Q: What are we starting from, and how does it sit?

The target, an ApeI dehydratase-like domain-containing protein from Vibrio: MVRQLPQIKSIELVNNKAVITLYIQPELKYFSGHFEHFPILPGVAQLDWAIYYASEYFKQSFQLSGMDLIKYQQPVKPGALLTLELLWLSDKNKLQFHYFDHECTYSKGKVKLR

The starting minibinder: MSEKVEKFRRAFEKVFRRQKDVFKRQGFGDEFIDRLLELMELMKKQLDKDIENGELTEEEAILILAL

A: The binder has three helices. The first, with the following loop, meets the target's N-terminus and K29 to H34. The second lies across target V44, L47 and D48, and the third reaches target Y72. Every structure and binding outcome here is computed, not measured.

Q: What do G27->V, R35->V and L67->F do? G27 hydrogen-bonds to target M1, R35 pairs with target D48, and L67 touches target I40 and G43.

A: This variant ranks far worse than the start, with no reliable pose. Losing a flexible loop glycine or the salt bridge could be responsible.

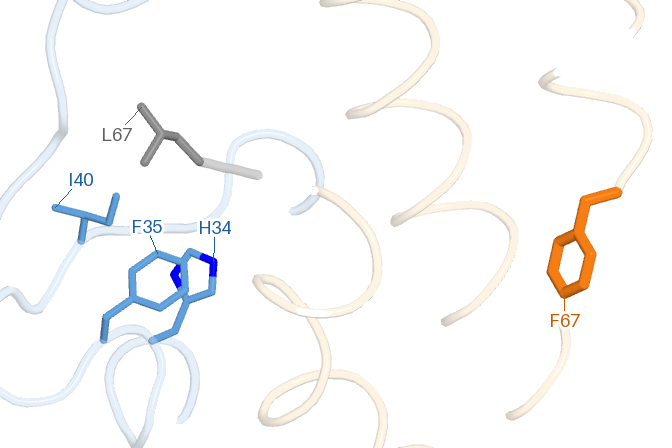
L67->F overlaid on the earlier pose near target H34, F35 and I40, with the old side chain gray, the new orange and target residues blue. Only one of the repeated predictions is pictured each time, with dashes for its possible hydrogen bonds; a bond that most other predictions lack is treated as absent in the text.

Q: And F23->Y, Q26->R and L42->Y? F23 rests on target V44, Q26 bonds to the backbone of target K29, Y30 and S32, and L42 touches target L64.

A: The variant is predicted to bind far more weakly. Y42 reaches target L64 to G66, but Y23 only grazes the target and R26 keeps just target S32. Glutamine's amide, both donor and acceptor, probably suits that backbone better.

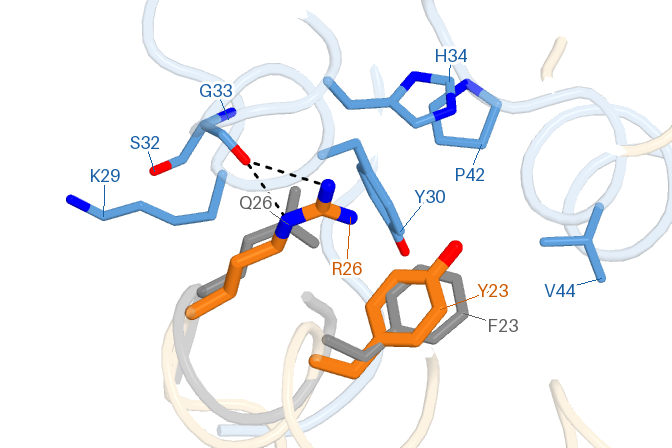
Q26->R and F23->Y beside target K29, Y30, S32 and V44.

Q: What about R35->K, L36->E, L39->F and L42->I? Besides R35's salt bridge, these leucines cover target V44, L47, D48 and L64.

A: They are predicted to destabilize the complex greatly, and no dependable pose emerges. One suspect is E36, which would put an acid against nonpolar target V44 and acidic D48.

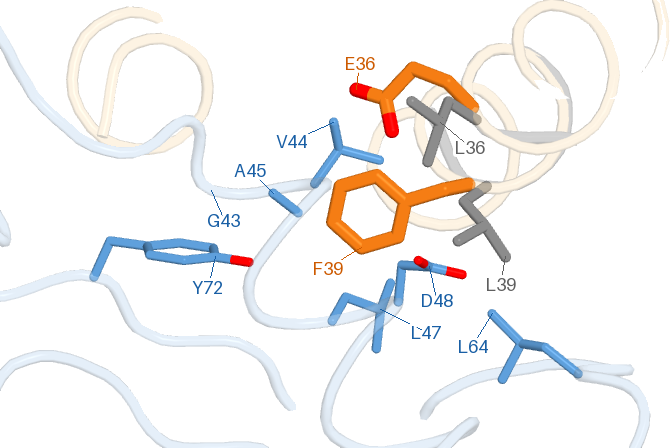
L39->F and L36->E overlaid on the earlier pose near target V44, L47 and D48.

Q: What of I64->Q alone? I64 lies against target Y72.

A: It is predicted to bind better and becomes the running best. Q64 keeps that contact and adds a hydrogen bond to the same residue's backbone, which isoleucine's side chain cannot make and which likely explains the gain. Binder L67 also reaches target P75.

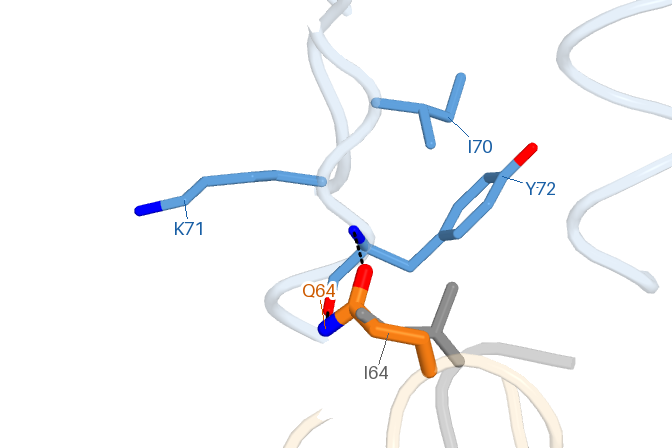
I64->Q beside target I70, K71 and Y72.

Q: How about Q26->Y, F28->H, Q64->F and L67->H? Both glutamines bond to target backbone, F28 touches target M1, V2, K29 and Y30, and L67 now meets target G43, Y72, Q73 and P75.

A: This ranks far below the running best, without a trustworthy pose. Removing both amides while making two nonpolar contacts more polar may weaken both ends of the interface.

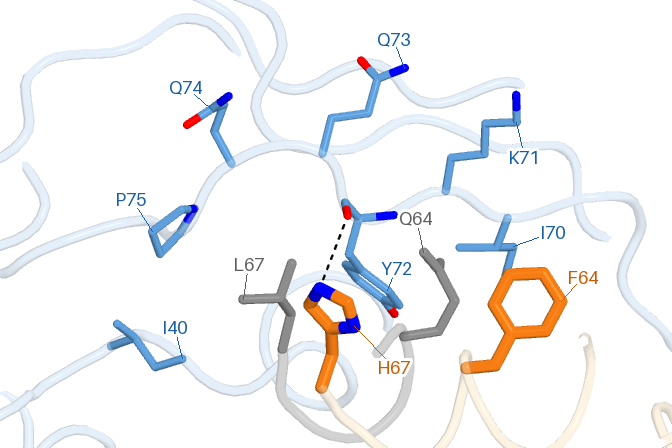
L67->H and Q64->F near target Y72, Q73 and P75.

Q: And F32->Y, M43->E and L67->F? F32 touches target V2, R3 and D48, M43 touches target V44, L47, M67 and Y72, and L67 sits by target Y72 and P75.

A: Together they are predicted to stabilize the complex, and all carry forward. Y32 adds hydrogen bonds to target Y30 and D48, E43 trades some packing for a bond to target Y72, and F67 also reaches target Q74. Any could contribute, though L67->F evidently need not spoil a design.

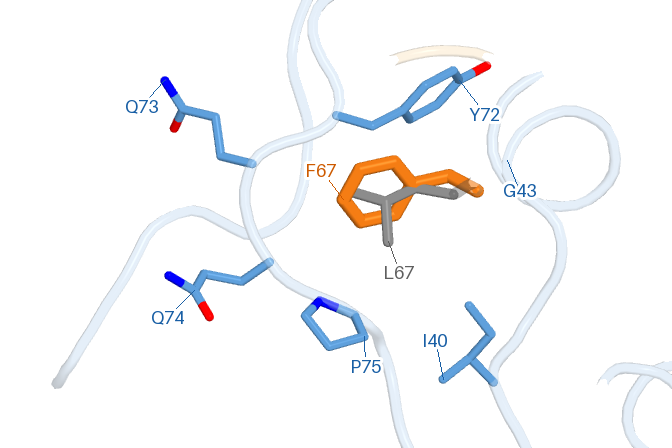
L67->F beside target G43 and Y72 to P75.

Q: What follows from F23->L, G29->I, Y32->R and F67->Y? These touch, respectively, target V44, M1, the Y30 and D48 pair, and Y72 to P75.

A: Predicted binding is far weaker, and the pose shifts. L23 loses its contact, I29 loses the bond to target M1, and Y67 leaves target Q73 to P75. R32 pairs with target D48 but sits near positive target R3. The scattered losses probably add up.

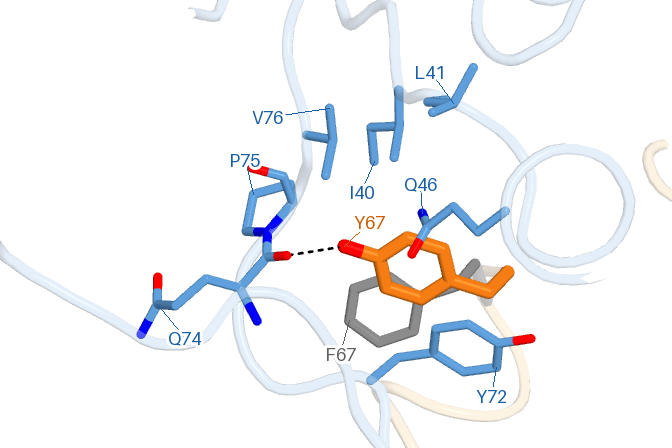
F67->Y near target I40, Y72, Q74 and P75.

Q: What does V22->I do? V22 only brushes target S32 to H34.

A: It ranks about the same, so the running best stands. The longer I22 settles against target H34, apparently too small a gain to matter.

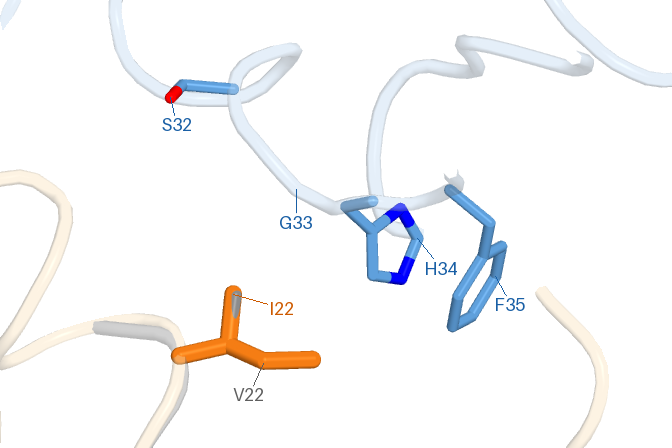
V22->I beside target S32 to F35.

Q: And F23->I, F28->L and Q64->V? The rings cover target V44 and the M1, V2, K29 and Y30 patch, while Q64 bonds to target Y72.

A: The variant is predicted to bind far worse. I23 still touches target V44, but L28 shifts from target M1 toward Q4, binder G29 loses its bond to M1, and V64 only packs. A smaller residue at 28 may support the loop poorly.

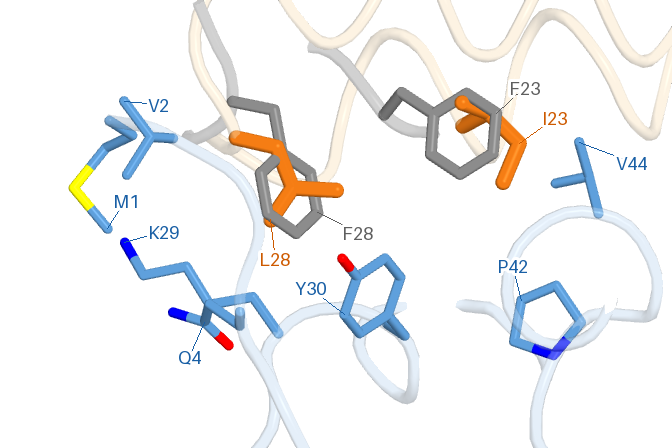
F28->L and F23->I near target M1, V2, Y30 and V44.

Q: What about F23->L, F28->L, Q64->E and F67->D? The first three hold the contacts just described, and F67 covers target Y72 to P75.

A: These are predicted to destabilize the complex greatly. E64 forms a salt bridge with target K71 and D67 bonds to target H34, but both leave target Y72. L23 loses contact and L28 keeps only target K29 and Y30. The polar gains seemingly cannot replace the lost packing.

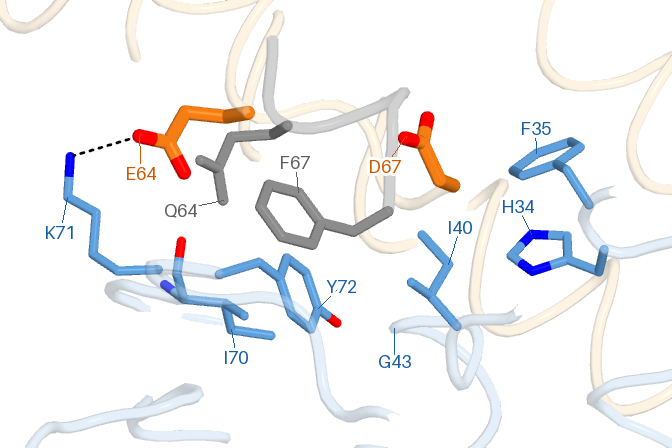
F67->D and Q64->E near target H34, K71 and Y72.

Q: How do Q26->K, L36->D and L42->R fare? Q26 holds the backbone around target Y30, L36 touches target V44 and D48, and L42 touches target L64 and M67.

A: They rank far worse, and no pose can be trusted. Charges on largely nonpolar contacts are a plausible cause, including another acid at 36 facing target D48.

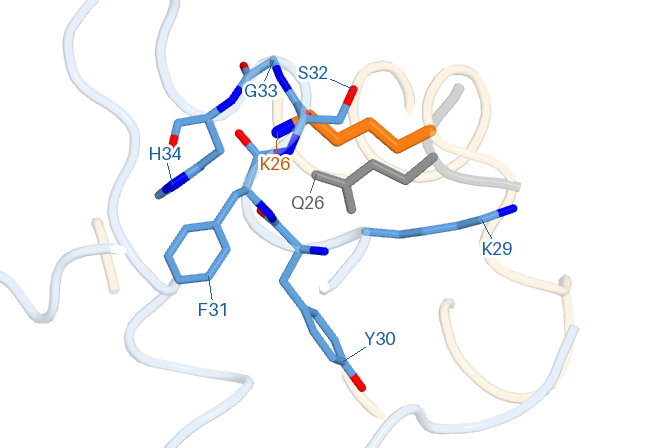
Q26->K overlaid on the earlier pose near target K29 to H34.

Q: And G29->S alone? G29 bonds to target M1.

A: Predicted binding is essentially unchanged, and the edit is not kept. The bond survives, presumably because it joins two backbones and a small side chain leaves it undisturbed.

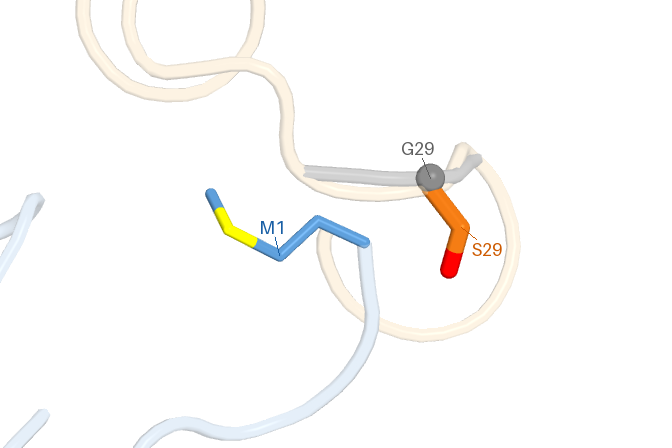
G29->S beside target M1.

Q: What of V22->H, Q46->L, Q64->I and F67->N? V22 grazes target S32 to H34, Q46 touches target M67 and D68, and the other two hold the target Y72 region.

A: The variant is predicted to bind much more weakly. H22 and L46 gain contacts, but I64 lacks the hydrogen bond, N67 leaves target Q73 to P75, and binder Q26 loses its bonds to target K29 and Y30. Those losses probably dominate.

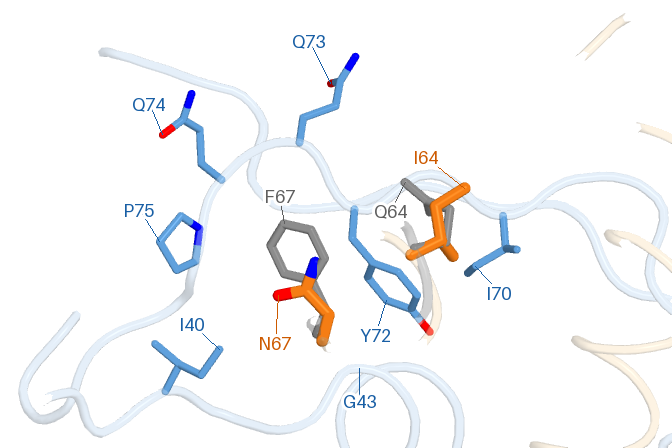
F67->N and Q64->I near target Y72 to P75.

Q: And G29->S, E43->M and A66->L? G29 bonds to target M1, E43 bonds to target Y72, and A66 skims target F35 and I40.

A: This ranks about level with the running best, which stays. S29 keeps its bond, L66 remains peripheral, and M43 swaps the hydrogen bond for packing on target V44 and L47. Position 43 seems to accept either chemistry.

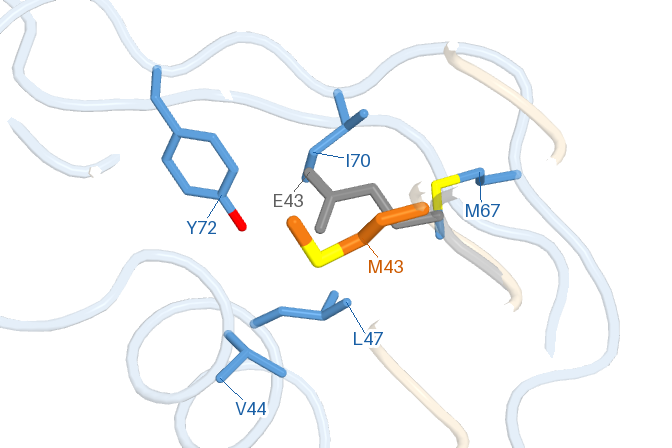
E43->M among target V44, L47, M67 and Y72.

Q: What about F23->V, L36->H and F67->M? F23 and L36 share target V44, L36 also touches target D48, and F67 covers target Y72 to P75.

A: The variant is predicted to bind worse, though less drastically than the earlier losses. V23 loses contact, H36 keeps only target V44, and M67 retains target Y72 and P75. Binder Y32 loses both hydrogen bonds, perhaps disturbed by histidine one turn away.

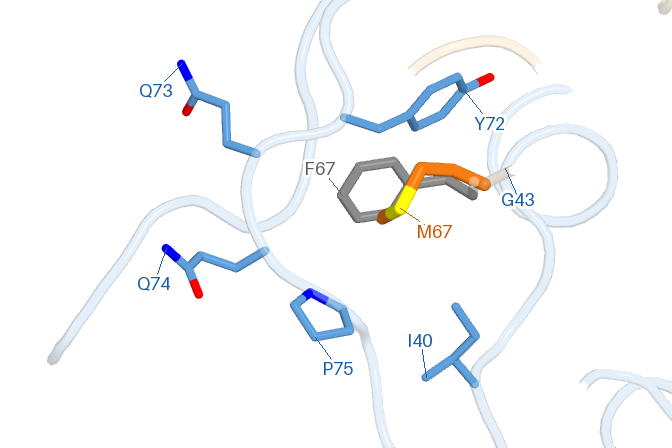
F67->M near target G43, Y72 and P75.

Q: How about V22->I, L42->F, Q46->F and L47->H? V22 skims target H34, L42 touches target L64 and M67, Q46 touches target M67 and D68, and L47 makes no lasting contact.

A: This is predicted to bind more tightly and becomes the running best. F42 covers target L64 to G66, F46 covers target M67 to I70, I22 meets target H34, and H47 grazes target I70. Since V22->I alone changed little, broad rings along this strand are the likelier explanation, though neither is isolated.

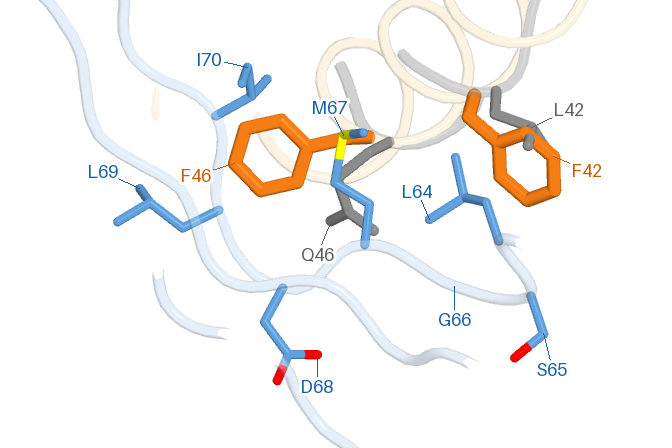
Q46->F and L42->F along target L64 to I70.

Q: And F28->H, Y32->E and E43->M? F28 covers the target's N-terminus, K29 and Y30, Y32 bonds to target Y30 and D48, and E43 bonds to target Y72.

A: They rank far worse. H28 touches only target Q4 and Y30, E32 hardly engages, and the loop's bonds to target M1 disappear. M43 was tolerated earlier, which points toward positions 28 and 32.

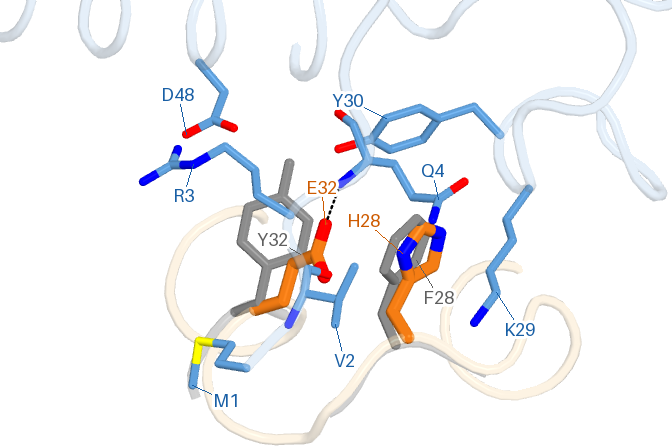
Y32->E and F28->H near target M1 to Q4, Y30 and D48.

Q: What do Q19->Y, F28->M, Y32->W and R35->I do? Q19 bonds to target H34, F28 and Y32 flank target Y30, and R35 pairs with target D48.

A: Predicted binding is far worse, with no credible pose to inspect. Removing both the hydroxyl and the positive charge that engage target D48 may contribute.

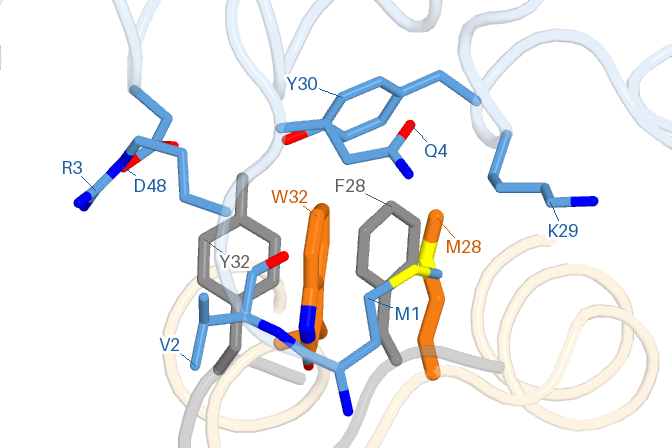
Y32->W and F28->M overlaid on the earlier pose near target V2, Y30 and D48.

Q: And F28->D, L39->F, M40->E and F46->L? F28 covers the target's N-terminal patch, L39 and M40 share target V44, and F46 spans target M67 to I70.

A: They are predicted to destabilize the complex greatly. D28 and E40 make only glancing contact, F39 trades target V44 for I51, and L46 loses target I70. Binder F23 also leaves target V44, suggesting that the nonpolar center loosens.

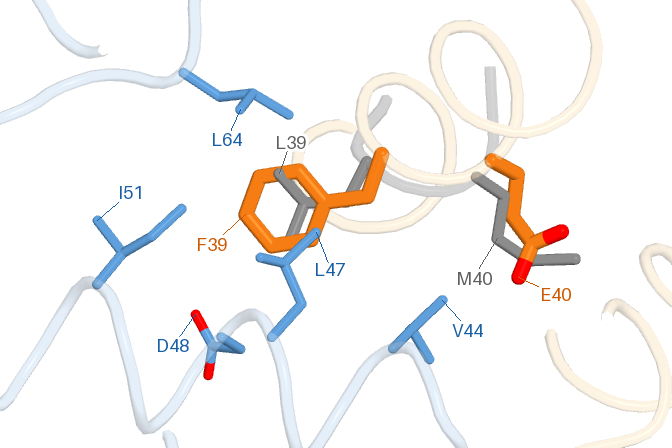
L39->F and M40->E near target V44, L47 and I51.

Q: Which design is best overall?

A: The one carrying V22->I, F32->Y, L42->F, M43->E, Q46->F, L47->H, I64->Q and L67->F. It ranks far better than the start, with a confidently predicted interface.

Its sequence: MSEKVEKFRRAFEKVFRRQKDIFKRQGFGDEYIDRLLELMEFEKKFHDKDIENGELTEEEAILQLAF

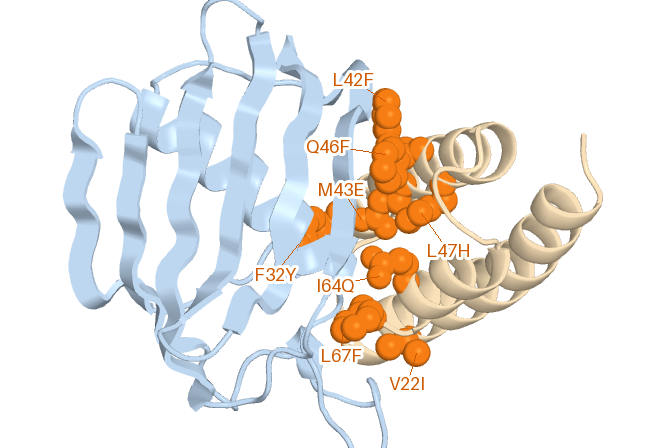
The final complex, with the target pale blue, the binder pale orange and changed side chains as orange spheres.

Q: What does this target want from a binder?

A: The predictions favor nonpolar F23, L36, L39 and M40 around target V44, with phenylalanine at 28 by the target's N-terminus, at 42 and 46 along target L64 to I70, and at 67 against target Y72 to P75. They favor glutamines at 26 and 64 bonding to target backbone, and Y32 and R35 engaging target D48. Binder positions 22, 29 and 43 tolerate some change.

They disfavor shrinking the rings, losing those glutamines, or placing acids at binder 28, 32, 36 or 40. Only Q64's benefit is isolated, so the other preferences are inferences from combined edits.